The antibody Fv covered a largely helical face of a bacterial DUF982 domain-containing protein, together with an adjoining loop. The helices offered aromatic and small nonpolar side chains bordered by charged ones, and the loop carried valines beside an aspartate and a lysine.

Target sequence: MDRLQFEVPVRIAPAPGLPVEEIYSVEQALDFLQNWPARRQGKIHEAAFNACFGATVDVVKTEDACRAFMTFCRVSGLLAKDMMVPGKRGGEARGLRI

Starting Fv: VH: QVQLVQSGAEVKKPGSSVKVSCKASGGTFSNSIISWVRQAPGQGLEWMGWIVLIRDSINYAQKFQGRVIITADESSNTAYMELNSLKSEDTAVYYCAKIDLELDPDFGFYFPTNKEIWGQGTMVTVSS VL: DIVLTQTPLSLPVSLGDQASISCRSSQSLLYSYGYTYFHWYLQKPGQSPKLLIYKVSNRASGVPDRFSGSGSGTDFTLKISRVEAEDLGVYFCSQLAQRLPITFGAGTKLELK

Co-folded model of the target and the binder:
Amino acid sequence: MDRLQFEVPVRIAPAPGLPVEEIYSVEQALDFLQNWPARRQGKIHEAAFNACFGATVDVVKTEDACRAFMTFCRVSGLLAKDMMVPGKRGGEARGLRI
Amino acid sequence: QVQLVQSGAEVKKPGSSVKVSCKASGGTFSNSIISWVRQAPGQGLEWMGWIVLIRDSINYAQKFQGRVIITADESSNTAYMELNSLKSEDTAVYYCAKIDLELDPDFGFYFPTNKEIWGQGTMVTVSS
Amino acid sequence: DIVLTQTPLSLPVSLGDQASISCRSSQSLLYSYGYTYFHWYLQKPGQSPKLLIYKVSNRASGVPDRFSGSGSGTDFTLKISRVEAEDLGVYFCSQLAQRLPITFGAGTKLELK
Repeated sequence: MDRLQFEVPVRIAPAPGLPVEEIYSVEQALDFLQNWPARRQGKIHEAAFNACFGATVDVVKTEDACRAFMTFCRVSGLLAKDMMVPGKRGGEARGLRI
Repeated sequence: QVQLVQSGAEVKKPGSSVKVSCKASGGTFSNSIISWVRQAPGQGLEWMGWIVLIRDSINYAQKFQGRVIITADESSNTAYMELNSLKSEDTAVYYCAKIDLELDPDFGFYFPTNKEIWGQGTMVTVSS
Repeated sequence: DIVLTQTPLSLPVSLGDQASISCRSSQSLLYSYGYTYFHWYLQKPGQSPKLLIYKVSNRASGVPDRFSGSGSGTDFTLKISRVEAEDLGVYFCSQLAQRLPITFGAGTKLELK
């Protein structure tokens, strides 16, 4: 568990009005990625999934998996405001707008 | 053509150690996982551990933690599995398997592929 | 550790029969983009295991199309539409899902009646 724990949790806001979720580990990131709608699973989702899975088998460093997951969250418009860089937001979430 | 050639059969006494070698020929060694699996006579397959060469990362099954040492020598394309404090229950065929890794071009991560080959096996017999 | 339970442990057949082998995992395996690291191996007498089906349903190189794999979550199946003599041996399922260790089913021996 300690090997797969993120140094800083990834804070996501999946939709307006829903509470912020905190993702503390590779396992929690994989649960989130696994439940992402299939028609919205693009290349960045695949990269995040593969990096996180690679961390579970120690082929990928946990910090690199966290970075890939955070990129997925940013591109998908999921990052909570305190996770975004000043003056910019990640790209729009692909697919969940329906 | 990539092949894995393992060292020959061994007969050992209880309490001794065995070191099995696994040499890759005809392919790239360093972008691989080398996995060790054993099979007792008439029994199924049991994973012992592996080495992820690009990270120099070694993982052992809990059952073998403290008795098994997995190493590799990249200059000779050879992996080794040493099993210490042998018991009669350790009588088995010991296999190495090589799983190729491929670089993800977008994020620079290696991931396991479907390219998997097995060595011929090494019979280790432990008898008093 | 994830336990894989194969049924049956022995499957007697006549040549030309259909055969079906089940493997059930003790917990749900991850699935995305057709990726579940769940494999089937065939070990013929006197040989090392050979990869037969990888990632649930993909045939390894040289594996005839009479072999098919399916499943998700906890339940996985290998089917042989018409058993041939070269298909006899022991079939193992394996998984690498969320973390090590890799685990195997106990095996299913496909044998002539």

Residues are numbered sequentially along each chain, not by an antibody scheme, and those without a heavy-chain or light-chain label belong to the target. Nothing was tested at the bench, so all structures and effects on binding are a model's predictions. Each mutant was built on and compared with the parent, the best design up to that point, which changed only when a mutant was superior.

## Mutant 1

Light-chain R99F was level with the parent by the score. In CDR-L3, the arginine had formed a salt bridge with E27, whereas the phenylalanine packed against E27 and L4. The new packing may have offset the lost charge pair, or neither mattered much.

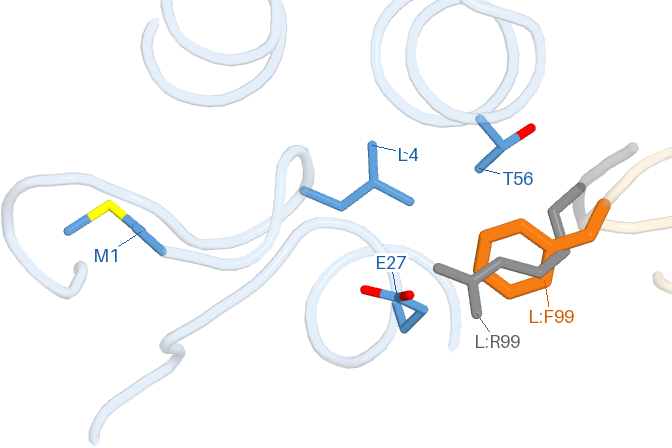
Light-chain R99F is shown with target M1, L4, E27 and T56, the old side chain in gray, the new in orange and the target's residues in blue. Only one of the repeated predictions is pictured each time, with dashes for its possible hydrogen bonds; the text goes by what most predictions agree on, which may be fewer bonds.

## Mutant 2

Heavy-chain R55S with light-chain A97G was inferior by the score. Heavy-chain R55, in CDR-H2, had lain against D58, V59 and K61, giving D58 both a salt bridge and a backbone hydrogen bond. Light-chain A97 had only grazed F53. The mutant could not be placed reliably on the target. Losing the arginine's reach and charge seemed the likelier cause, although glycine might also have loosened CDR-L3.

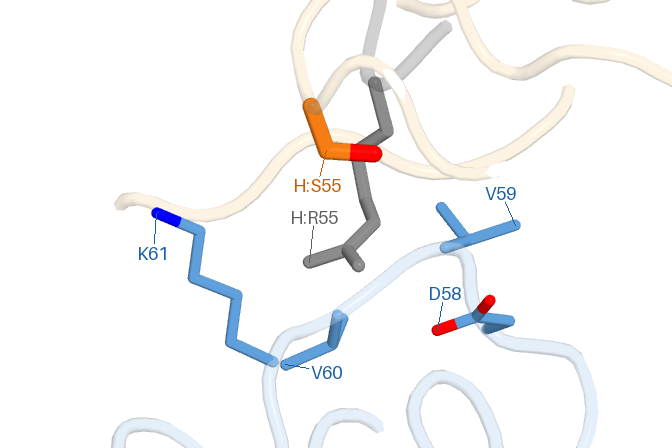
Heavy-chain R55S is shown with target D58, V59, V60 and K61.

## Mutant 3

Combining heavy-chain F109M and light-chain Y33L gave an inferior score. Heavy-chain F109, in CDR-H3, had rested on A51, V60, D64 and A68. Light-chain Y33, in CDR-L1, had touched Q41, H45 and E46 and hydrogen-bonded to the G42 backbone. With both rings gone, no dependable pose emerged, and neither replacement could be singled out.

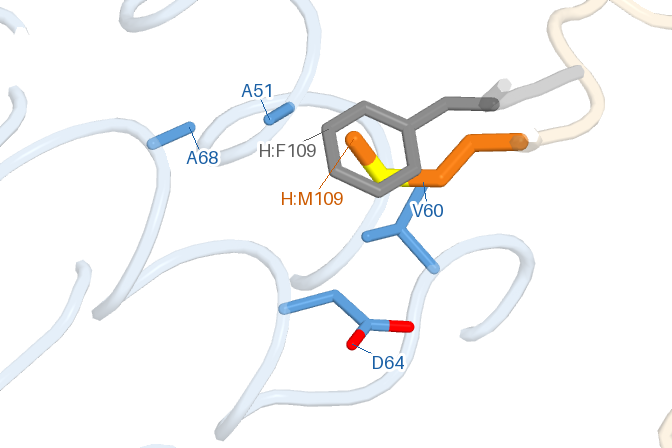
Heavy-chain F109M is shown with target A51, V60, D64 and A68.

## Mutant 4

Heavy-chain L53Q with light-chain Q98R was superior by the score and became the parent. Light-chain Q98 had made a backbone hydrogen bond with T56, while the longer, positive arginine formed a salt bridge with D31. Heavy-chain position 53 had no lasting target contact in either form. Heavy-chain F107 also traded I44 for E46 and N50. The salt bridge was a plausible source of the gain, but was never tested alone.

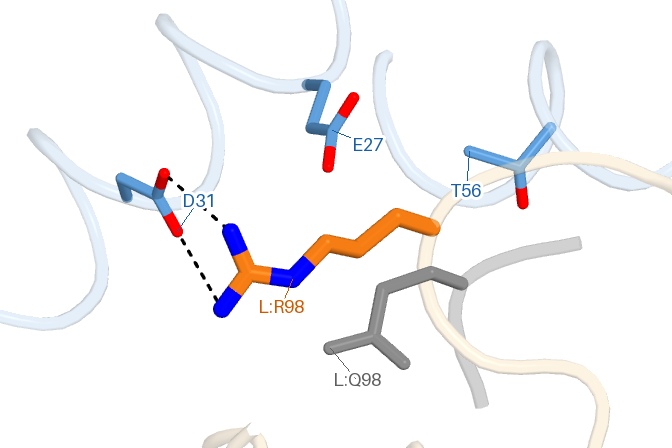
Light-chain Q98R is shown with target E27, D31 and T56.

## Mutant 5

The score for light-chain S32Y plus Y33F was inferior to the parent's. Light-chain S32 had hydrogen-bonded to Q34 and touched F49. Tyrosine there reached L33, Q34, Q41, H45 and F49, with several hydrogen bonds. Next door, the phenylalanine kept neither the old tyrosine's hydrogen bond to H45 nor its packing on H45, E46 and F49. The added contacts thus brought no net benefit, and the cause of the decline was unclear.

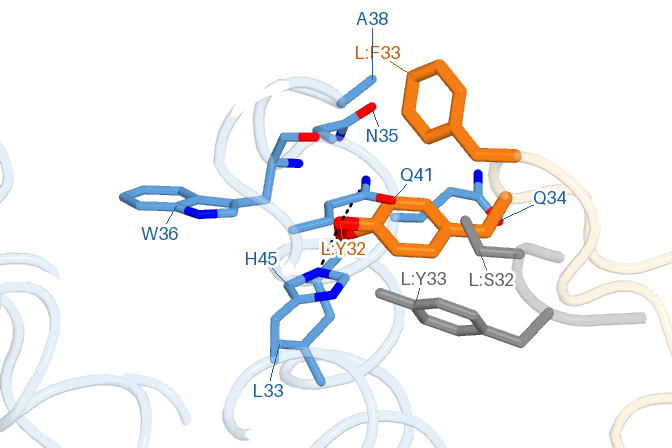
Light-chain S32Y and Y33F are shown with target residues including L33, Q34, Q41 and H45.

## Mutant 6

Heavy-chain R55F with light-chain S32D was far inferior by the score, and its pose was uncertain. Phenylalanine could not reproduce the arginine's salt bridge or hydrogen bond with D58. Aspartate put a charge where the serine had met Q34 and the nonpolar ring of F49. Either could have hurt, though this was the second decline to accompany loss of the positive charge at heavy-chain position 55.

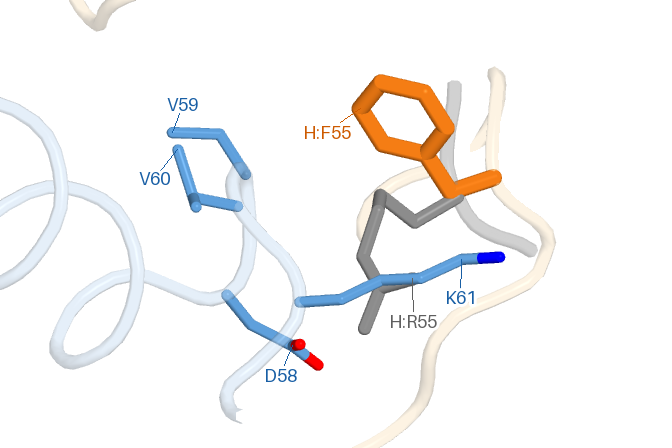
Heavy-chain R55F is shown with target D58, V59, V60 and K61, the mutant laid onto the parent's pose.

## Mutant 7

Light-chain Y31L left the score essentially unchanged. The tyrosine had packed on F49, and leucine reached both F49 and F53, while heavy-chain F107 and F111 lost touch with N50. An aliphatic side chain apparently served this aromatic patch about as well as a ring.

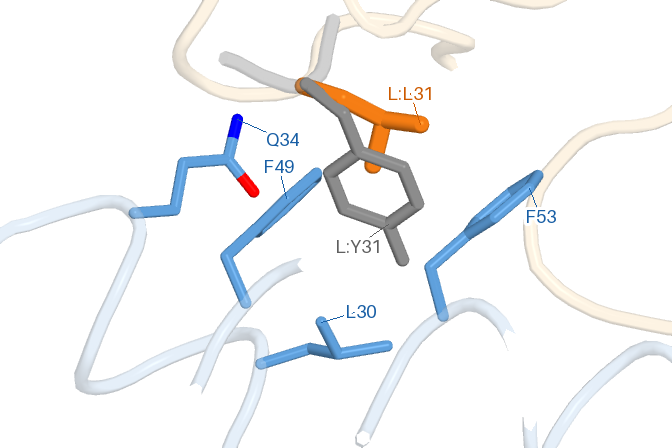
Light-chain Y31L is shown with target L30, Q34, F49 and F53.

## Mutant 8

By the score, light-chain Y33N was comparable to the parent. Asparagine gave up the hydrogen bond to H45 and the packing on H45, E46 and F49, and merely brushed Q41. The tyrosine therefore seemed dispensable, which shifted suspicion toward its partner replacements in mutants 3 and 5 without proving them responsible.

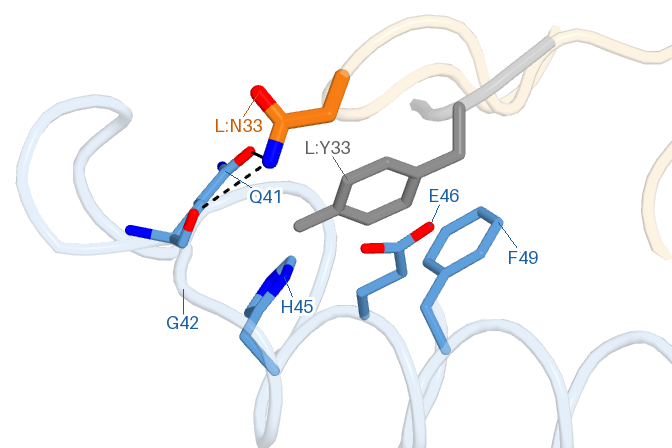
Light-chain Y33N is shown with target Q41, G42, H45, E46 and F49.

## Mutant 9

Heavy-chain L101F proved inferior by the score. Both side chains packed on V59 from CDR-H3, but with phenylalanine the pose shifted. Heavy-chain R55 lost its hydrogen bond to the D58 backbone and came near the like-charged R3. The ring was probably too bulky to fit there without disturbing the neighboring contacts.

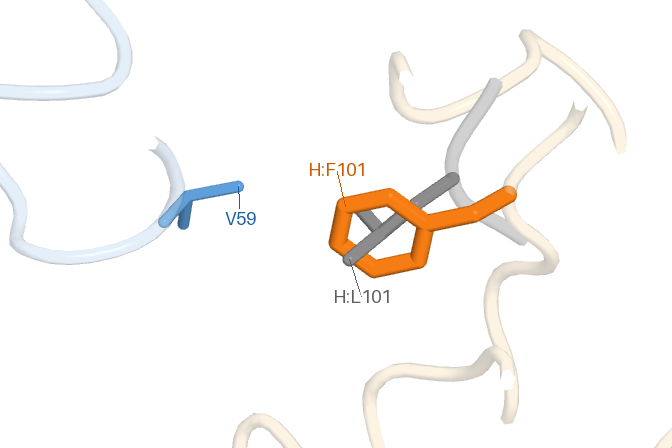
Heavy-chain L101F is shown with target V59, the old binder laid onto the new pose.

## Mutant 10

Heavy-chain D56G and L103E together earned a superior score, and both passed into the new parent. Neither position held a steady target contact before or after. Elsewhere, heavy-chain R55 gained V60, heavy-chain S57 moved its hydrogen bond to the backbone of D58, and heavy-chain F107 exchanged E46 and N50 for A68. An indirect effect on loop shape was possible, but the contacts did not settle the cause.

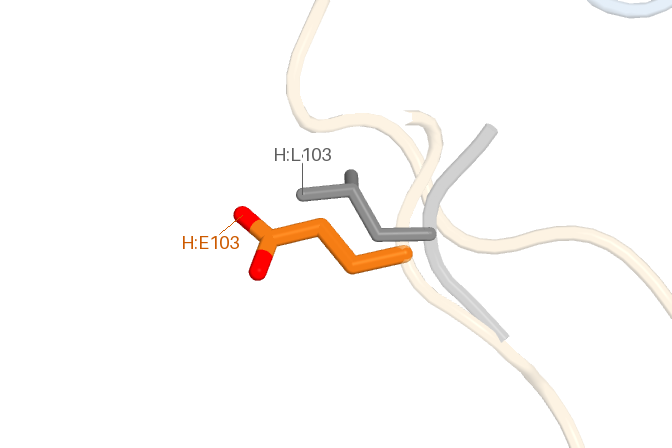
Heavy-chain L103E is shown with the old binder laid onto the new pose and no target residue near enough to draw.

## Mutant 11

Heavy-chain D104N paired with light-chain R99E was inferior by the score. The aspartate had only skimmed A47, and the arginine, in this parent, T56 and V57. Neither new residue held a contact. Light-chain R98 lost a hydrogen bond to the E27 backbone, and light-chain L96 lost F53. A negative charge near E27 and D31 may have unsettled CDR-L3, though the heavy-chain replacement could have contributed.

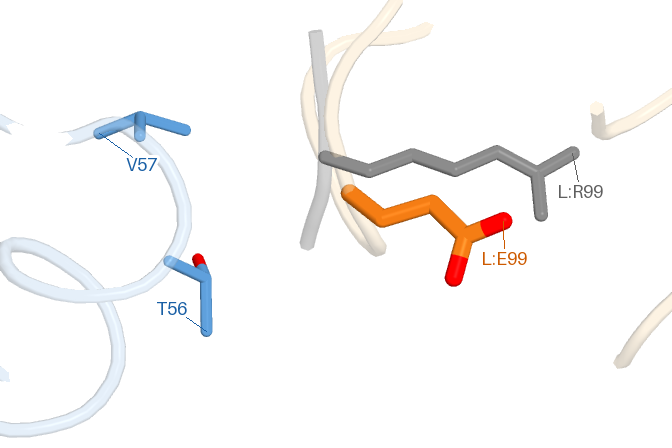
Light-chain R99E is shown with target T56 and V57.

## Mutant 12

With heavy-chain P112F the score was far superior, and this mutant took over as the parent. The CDR-H3 proline had scarcely reached V59, whereas phenylalanine packed on F53, V57 and V59. Heavy-chain F111 also gained F53 and G54, and heavy-chain L101 gained V59. The ring appeared to cover an underused hydrophobic patch between helix and loop, and removing the proline may have helped its neighbors settle.

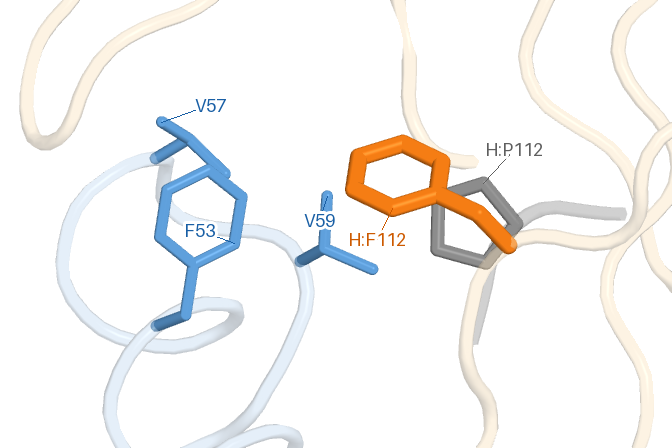
Heavy-chain P112F is shown with target F53, V57 and V59.

## Mutant 13

Light-chain S32L with Y33V made no clear difference to the score. Leucine kept the serine's contact with F49 and added Q34 and Q41, while valine lost the tyrosine's packing on A38. Heavy-chain F112 slipped off F53, and light-chain Y31 off F49. Gains and losses may have balanced.

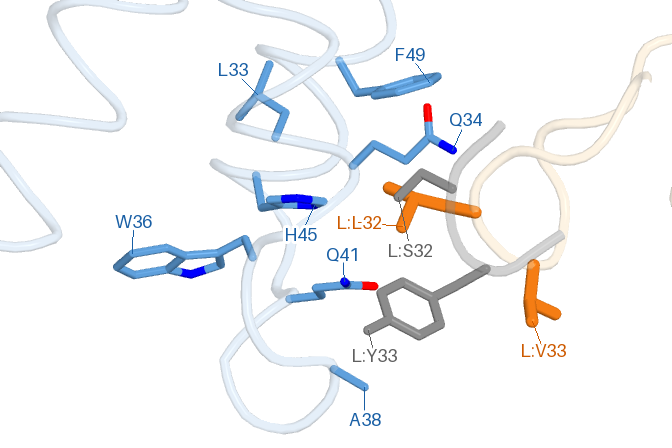
Light-chain S32L and Y33V are shown with target residues including Q34, A38, Q41 and F49.

## Mutant 14

Heavy-chain R55K roughly matched the parent's score. Lysine kept the salt bridge with D58 and the packing along V59, V60 and K61. It lacked the arginine's hydrogen bonds to the D58 and V60 backbone, but also its closeness to R3. A long, positive side chain seemed to matter more than those bonds.

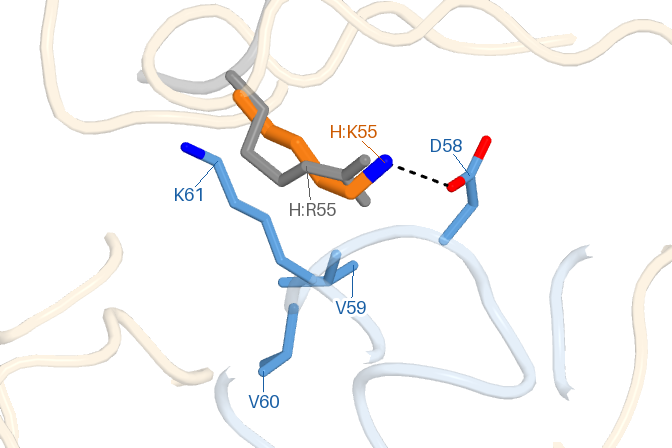
Heavy-chain R55K is shown with target D58, V59, V60 and K61.

## Mutant 15

Heavy-chain R55K together with heavy-chain P105M was on a par with the parent by the score. Lysine again paired with D58, and neither proline nor methionine at the CDR-H3 position engaged the target steadily. Since the lysine alone had been neutral, the methionine appeared to change little.

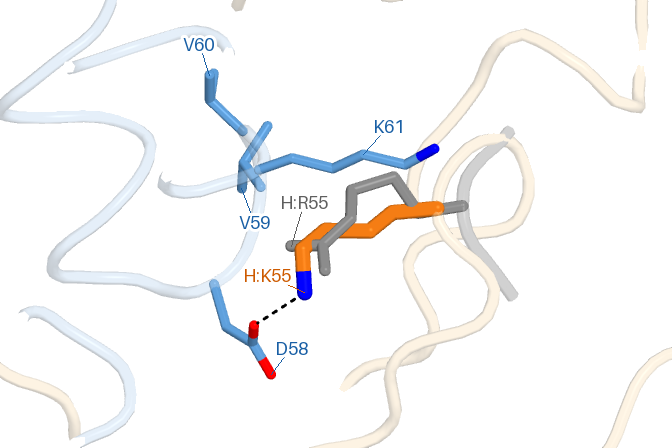
Heavy-chain R55K, from the double mutant, is shown with target D58, V59, V60 and K61.

## Mutant 16

The single replacement heavy-chain F112L was inferior by the score. Leucine retained F53 but not V57 or V59. Heavy-chain W50 lost V59 as well, and heavy-chain F111 lost F53. Hydrophobicity alone seemed insufficient here, probably because spanning the patch took a broader side chain.

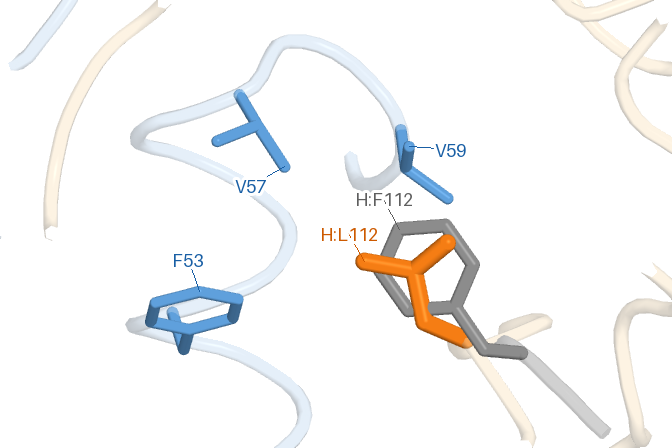
Heavy-chain F112L is shown with target F53, V57 and V59.

## Mutant 17

For light-chain A97F with R99G, the score stayed about even. Like the alanine, phenylalanine only grazed F53 and V57, now brushing T56 too. Glycine was as marginal at T56 and V57 as arginine had been. Light-chain R98 exchanged its hydrogen bond to the E27 backbone for one to Q34. The lack of close packing at either position may explain the tolerance.

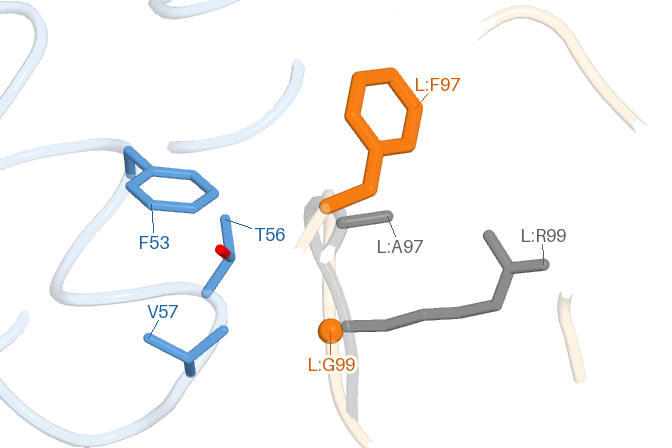
Light-chain A97F and R99G are shown with target F53, T56 and V57.

## The final design

Mutant 12 was the best overall, far superior to the starting Fv by the score and with a confidently predicted interface. It carried heavy-chain L53Q, D56G, L103E and P112F, and light-chain Q98R.

Final Fv: VH: QVQLVQSGAEVKKPGSSVKVSCKASGGTFSNSIISWVRQAPGQGLEWMGWIVQIRGSINYAQKFQGRVIITADESSNTAYMELNSLKSEDTAVYYCAKIDLEEDPDFGFYFFTNKEIWGQGTMVTVSS VL: DIVLTQTPLSLPVSLGDQASISCRSSQSLLYSYGYTYFHWYLQKPGQSPKLLIYKVSNRASGVPDRFSGSGSGTDFTLKISRVEAEDLGVYFCSQLARRLPITFGAGTKLELK

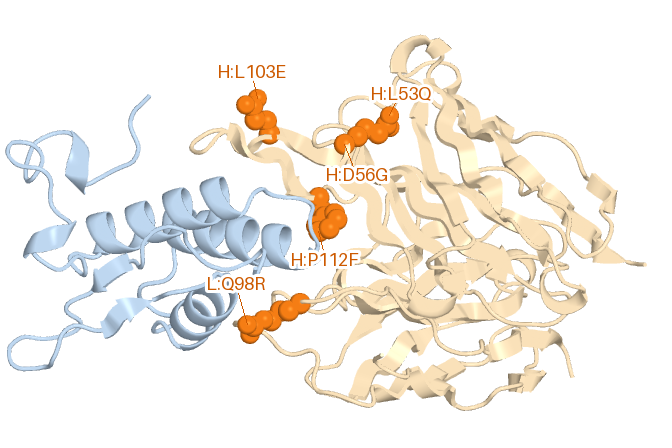
The final complex is shown with the target in pale blue, the binder in pale orange and side chains that differ from the start as orange spheres.

## What the target wanted

Above all, the predictions favored covering F53, V57 and V59 with a broad aromatic side chain at heavy-chain position 112, where phenylalanine outdid both proline and leucine. Heavy-chain W50, V52 and L101 and light-chain Y37, L96 and L100 completed this hydrophobic center. Heavy-chain F107, F109 and F111 extended it over I44, A47, N50, A51 and A68, although their individual importance was not isolated.

On either side, the predictions favored long, positive side chains. Arginine or lysine at heavy-chain position 55 suited D58 and its loop. Arginine at light-chain position 98 paired with D31, though its benefit was seen only alongside another replacement. CDR-L1 covered F49 with more latitude, accepting leucine at light-chain position 31 and asparagine at light-chain position 33.

The clearest things to avoid were a bulky ring at heavy-chain position 101 and a smaller side chain at heavy-chain position 112. On evidence from paired replacements only, the predictions also argued against uncharged residues at heavy-chain position 55, methionine at heavy-chain position 109, tyrosine or aspartate at light-chain position 32, and glutamate at light-chain position 99.